Side-chain changes in a minibinder for a DUF5678 protein

The target is a DUF5678 domain-containing protein from Gemmataceae.

Target sequence: MSAPDPSGPATATAAPPDPTPADADALFASAFWFDTHATAELIEPYRGMHVAILGEQIIDADSDKESLFRRLDAQDALPPYRVLIRYVPTEEEAWSGLW

Starting binder sequence: MEEEKIYEILLDVFRDIIKEGKPDKEEIKKRLAKADELSKEEKKAVADILLSLVERVNFDNSDDGLEEILAIAEEIAIKLAER

All structures and binding effects described here come from computation, not measurement.

1. The first candidate carries E41K in the binder's third helix, where Glu41 only grazes target Phe32. The change is expected to leave the complex about as stable as before. Lys41 is just as peripheral, which probably explains why reversing the charge matters so little. The starting design remains the baseline.

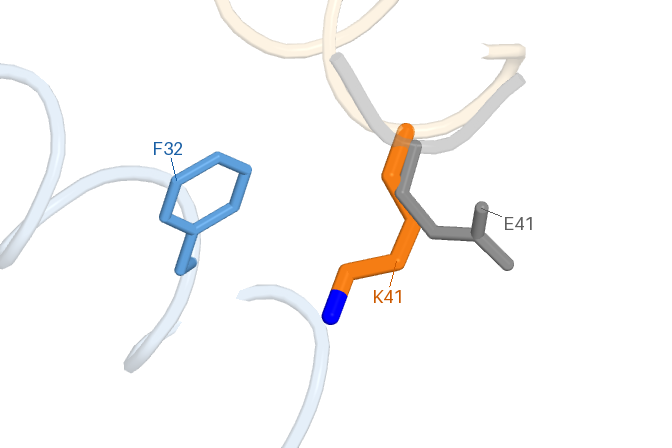
E41K beside target Phe32, with the old side chain in gray, the new one in orange and target residues in blue. Here and below, any dashes link polar atoms that lie close in one sampled model; the discussion ignores those that don't recur across predictions.

2. E75F replaces a fourth-helix glutamate that rests against target Thr20 and Pro21. If the binder takes on this change, its engagement with the target will likely be enhanced. Phe75 keeps both contacts and adds target Pro19, while binder Glu68 gains a hydrogen bond to target Tyr81. An aromatic ring plausibly suits the nonpolar proline rings better than a carboxylate does. E75F enters the baseline.

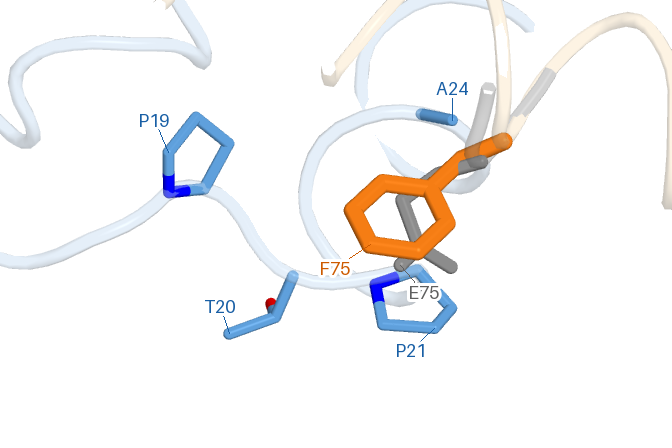
E75F with target Pro19, Thr20, Pro21 and Ala24.

3. I72T alters a fourth-helix isoleucine that contacts target Pro19 and Tyr81. For this variant, the interface is predicted to bind about as well as the baseline. The smaller, more polar Thr72 only brushes target Pro19, Ala24, Leu27 and Tyr81, and the contacts do not explain why this looser fit is tolerated. The baseline keeps isoleucine.

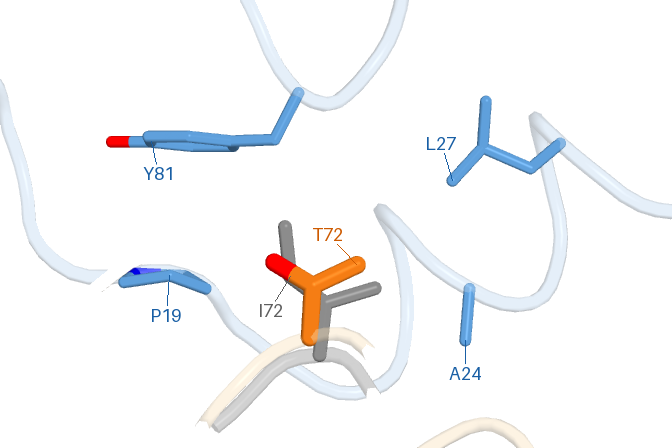
I72T among target Pro19, Ala24, Leu27 and Tyr81.

4. This candidate combines K19R and I72L. Binder Lys19, in the first helix, has no lasting contact with the target, while Ile72 lies against target Pro19 and Tyr81. The pair is expected to strengthen the complex. Arg19 also stays clear of the interface, whereas Leu72 keeps both contacts and adds target Asp23, Ala24 and Leu27. Binder Glu68 loses its hydrogen bond to target Tyr81. Fuller packing by leucine is a plausible reason, although neither change is tested alone. Both are carried forward.

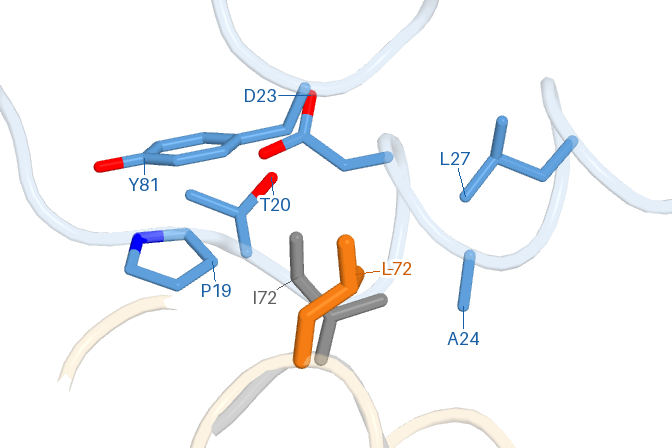
I72L with target Pro19, Asp23, Ala24, Leu27 and Tyr81.

5. K79Y replaces a fourth-helix lysine that lies against target Asp25 and Phe28 and forms a salt bridge with the aspartate. With this change, engagement will likely be greatly impaired. Tyr79 still meets Phe28 but leaves Asp25, and binder Leu72 loses target Leu27. Contacts gained elsewhere apparently cannot make up for the missing charge pair. The baseline stands.

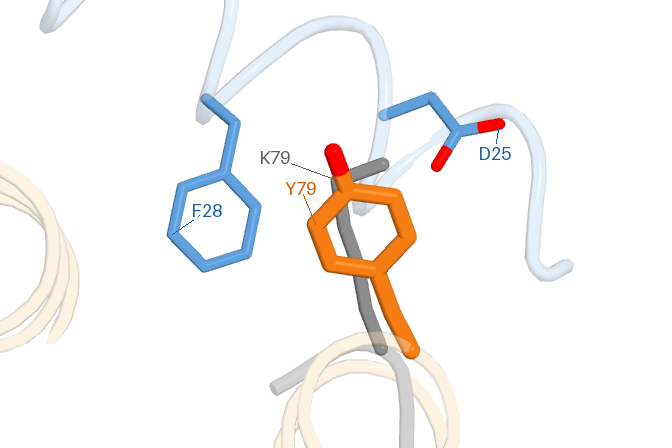
K79Y beside target Asp25 and Phe28.

6. K25F and E55F come together. Binder Lys25, in the second helix, touches target Trp99 near the similarly charged Arg86. Binder Glu55, in the third, contacts target Phe69 and forms a salt bridge with Lys65. This variant is predicted to bind far worse. Phe25 keeps Trp99, and Phe55 meets target Lys65 and Ile85 with no charge to offer. Among other rearrangements, binder Arg56 loses its bridge to target Asp73. The lost ion pairs may explain the result, but the two changes cannot be judged separately. Neither is kept.

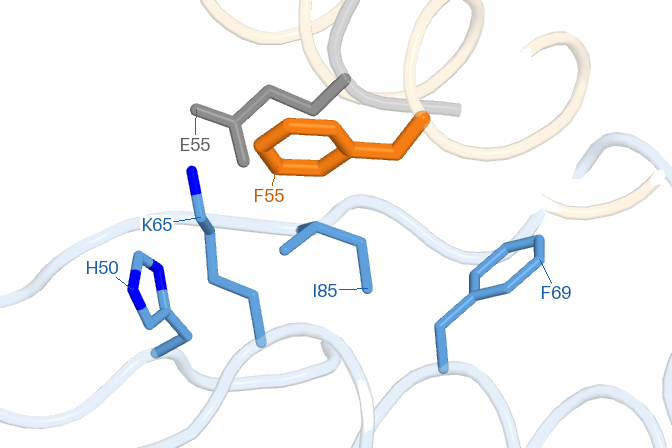
E55F with target His50, Lys65, Phe69 and Ile85.

7. L72G changes the leucine that sits among target Pro19, Asp23, Ala24, Leu27 and Tyr81. It is expected to weaken the complex severely. Gly72 retains only a faint contact with Pro19, and binder Ile49 and Glu68 also lose some packing. Since threonine is tolerated here, the likely trouble is having no side chain at all, which leaves a gap and may loosen the helix. Leucine stays.

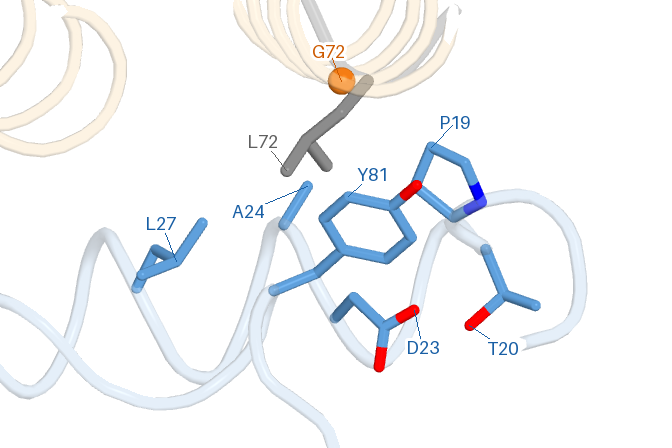
L72G amid target Pro19, Asp23, Ala24, Leu27 and Tyr81.

8. R56K is paired with L80Y. In the third helix, Arg56 rests on target Phe69 and bridges to Asp73, and in the fourth, Leu80 touches target Phe28. If the binder takes on both changes, its engagement will likely be sharply reduced. Each new residue keeps its aromatic neighbor, but Lys56 makes no salt bridge. Lysine's shorter reach could be responsible, as could the bulk and polarity of Tyr80. The baseline is unchanged.

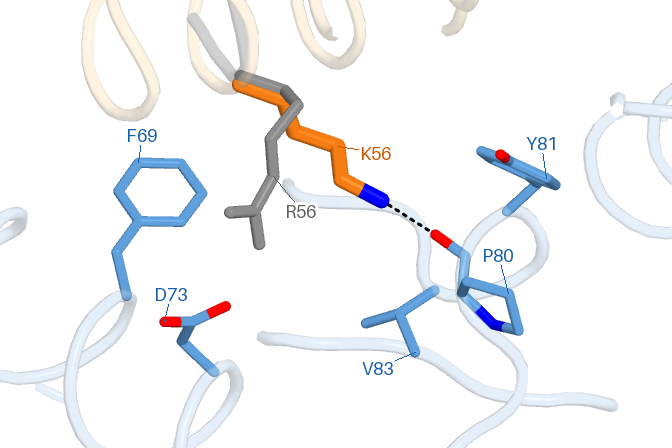
R56K with target Phe69, Asp73, Pro80, Tyr81 and Val83.

9. K44Q replaces a third-helix lysine that forms a salt bridge with target Asp35 while lying near the positive target Arg86. For this variant, the modelled interface binds much worse. Neutral Gln44 scarcely reaches Asp35, which suggests that the bridge is worth more than any relief from repulsion by Arg86. Lys44 is retained.

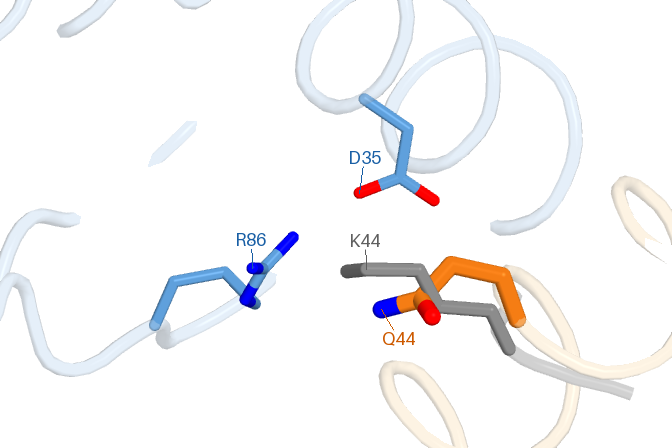
K44Q near target Asp35 and Arg86.

10. E55D shortens the binder glutamate that contacts target Phe69 and pairs with Lys65. The change is expected to leave the strength of the complex essentially unchanged. Asp55 preserves both the packing and the salt bridge, so the site seems to accept an acid of either length. The baseline keeps Glu55.

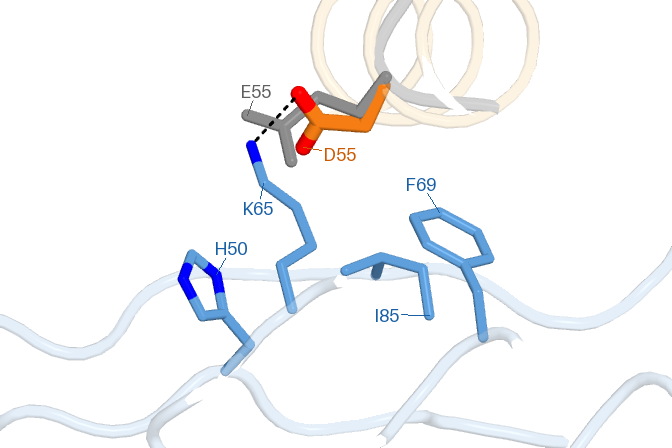
E55D beside target His50, Lys65, Phe69 and Ile85.

11. This candidate carries D60K and K79V. Binder Asp60, in the third helix, lies near another acid, target Asp73, while Lys79 touches target Phe28 and bridges to Asp25. With both changes, engagement will likely be badly impaired. Lys60 only skims Asp73, Val79 hardly reaches Asp25, and binder Ala71 loses target Pro19. Loss of the Asp25 bridge would fit the result for K79Y, though a cost from D60K cannot be excluded. Both are set aside.

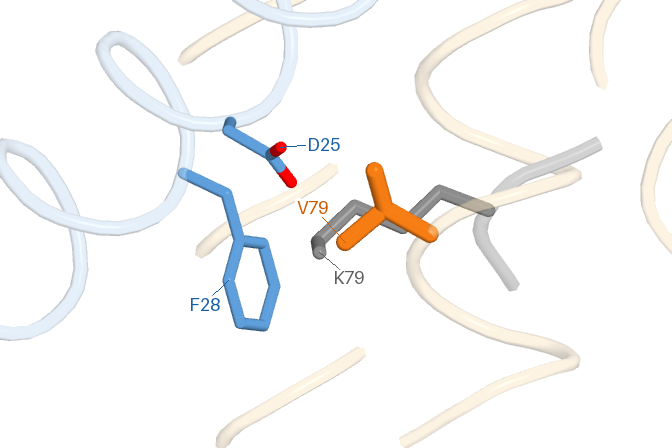
K79V with target Asp25 and Phe28.

12. K79E reverses the charge of the same lysine, the partner of target Asp25 and Phe28. The variant is computed to bind far worse. Glu79 makes no consistent contact, and the binder shifts on the target, bringing its Ile6, Phe14 and Arg19 to target Phe28, Pro19 and Asp18, respectively. Exchanging attraction to Asp25 for repulsion probably disfavors the original placement. The baseline keeps Lys79.

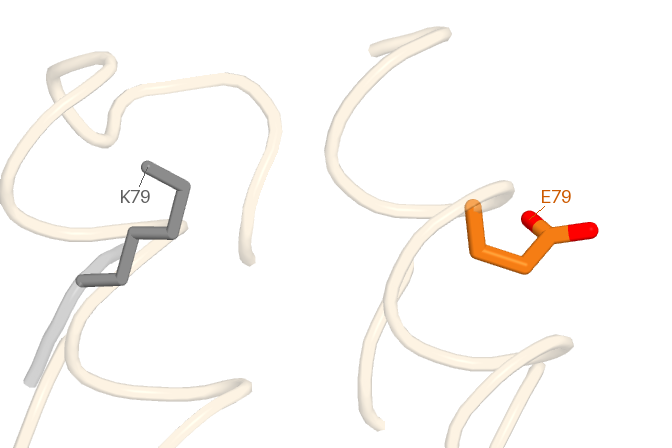
K79E with the old binder superimposed on the new pose, and no target residue near enough to draw.

13. E55G substitutes glycine for the glutamate that lies on target Phe69 and bridges to Lys65. It is expected to weaken the complex greatly. Gly55 loses Lys65 and only grazes Phe69. Given the tolerance for aspartate, this points to a need for negative charge, although glycine may also destabilize the helix. The change is dropped.

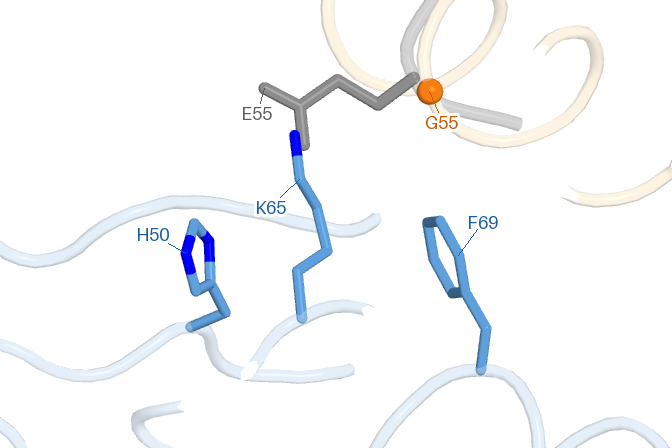
E55G near target His50, Lys65 and Phe69.

14. E68K reverses the charge of a fourth-helix glutamate that contacts target Pro19 and Tyr81 and sits close to Asp18. If the binder takes on this change, its engagement will likely improve. Lys68 keeps both packing contacts and forms a salt bridge with Asp18, apparently turning repulsion into attraction without disturbing the fit. E68K joins the baseline.

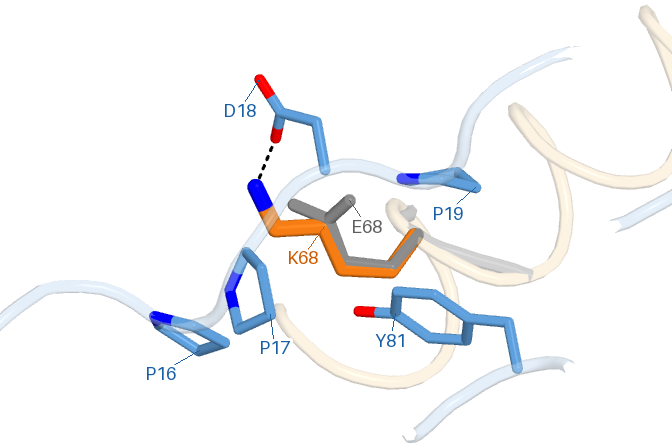
E68K with target Pro16, Pro17, Asp18, Pro19 and Tyr81.

15. K25R alters the second-helix lysine near target Arg86. For this variant, predicted binding is about the same. Arg25 still places a positive charge beside Arg86, so the local electrostatics presumably change little. The baseline retains lysine.

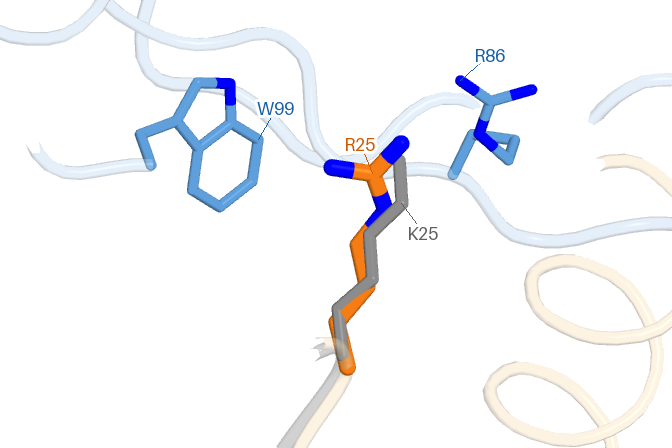
K25R beside target Arg86 and Trp99.

16. F59Y adds a hydroxyl to the third-helix ring that lies against target Glu66, Phe69 and Arg70. The complex is expected to be about as strong as before. Tyr59 loses Arg70 but holds the other two, suggesting that either ring supplies enough packing. Phe59 remains in the baseline.

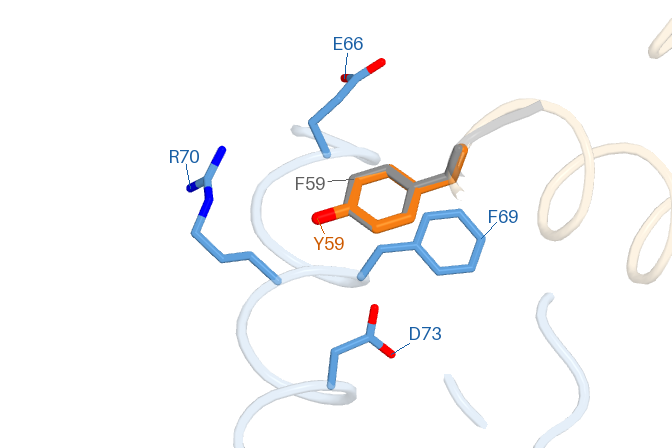
F59Y with target Glu66, Phe69, Arg70 and Asp73.

17. F59Q puts glutamine in place of the same phenylalanine, the neighbor of target Glu66, Phe69 and Arg70. With this change, engagement will likely be impaired. Gln59 keeps only Phe69, probably because a flexible polar chain covers this surface less well than a broad ring. The change is not adopted.

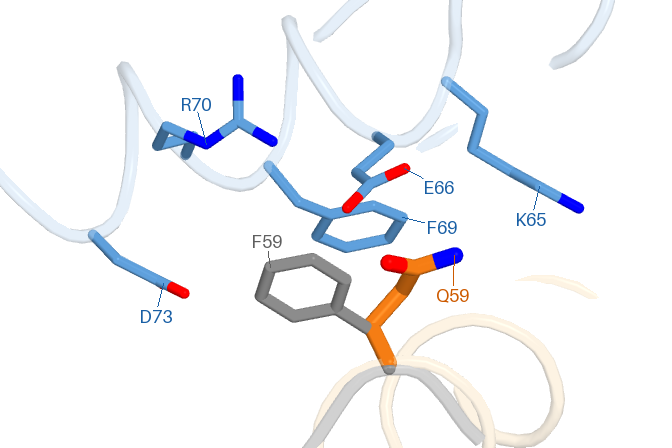
F59Q among target Lys65, Glu66, Phe69, Arg70 and Asp73.

The best design carries K19R, E68K, I72L and E75F. It is predicted to bind far better than the starting design, and its interface is modelled with confidence.

Final binder sequence: MEEEKIYEILLDVFRDIIREGKPDKEEIKKRLAKADELSKEEKKAVADILLSLVERVNFDNSDDGLEKILALAEFIAIKLAER

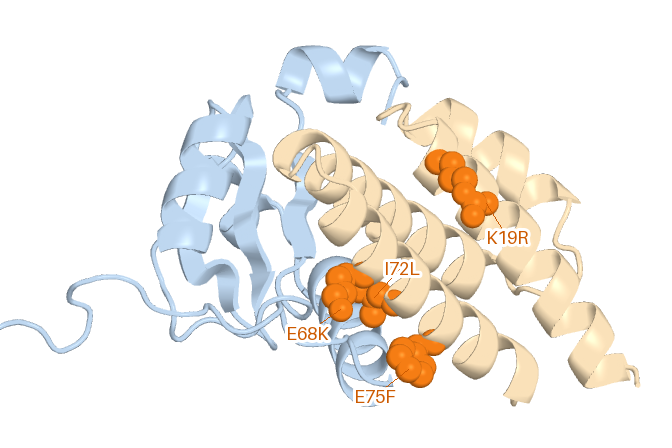
The whole final complex, with the target in pale blue, the binder in pale orange and the side chains that differ from the start as orange spheres.

The predictions favor a binder whose third and fourth helices combine nonpolar packing with matched charges. Binder Lys44, Lys68 and Lys79 pair with target Asp35, Asp18 and Asp25, respectively, and either acid at binder position 55 pairs with target Lys65. Binder Arg56, opposite target Asp73, also seems worth keeping, though it is changed only in combination.

For packing, the predictions favor phenylalanine at binder position 75 against the target's proline-rich loop, and phenylalanine or tyrosine at 59 against target Phe69. Binder position 72 needs a side chain, with leucine making the broadest contact of those tried. Binder Ala45, Val46, Ile49, Ile76 and Leu80 surround target Phe28, while binder Asp48 bridges to target Arg86 and binder Ser52 hydrogen-bonds to the backbone of target Ile85, but none of these is tested alone.

The predictions argue against removing the charge at binder positions 44, 55 or 79, reversing it at 79, or placing glycine at 55 or 72 or glutamine at 59. Peripheral changes such as E41K and K25R are expected to make little difference.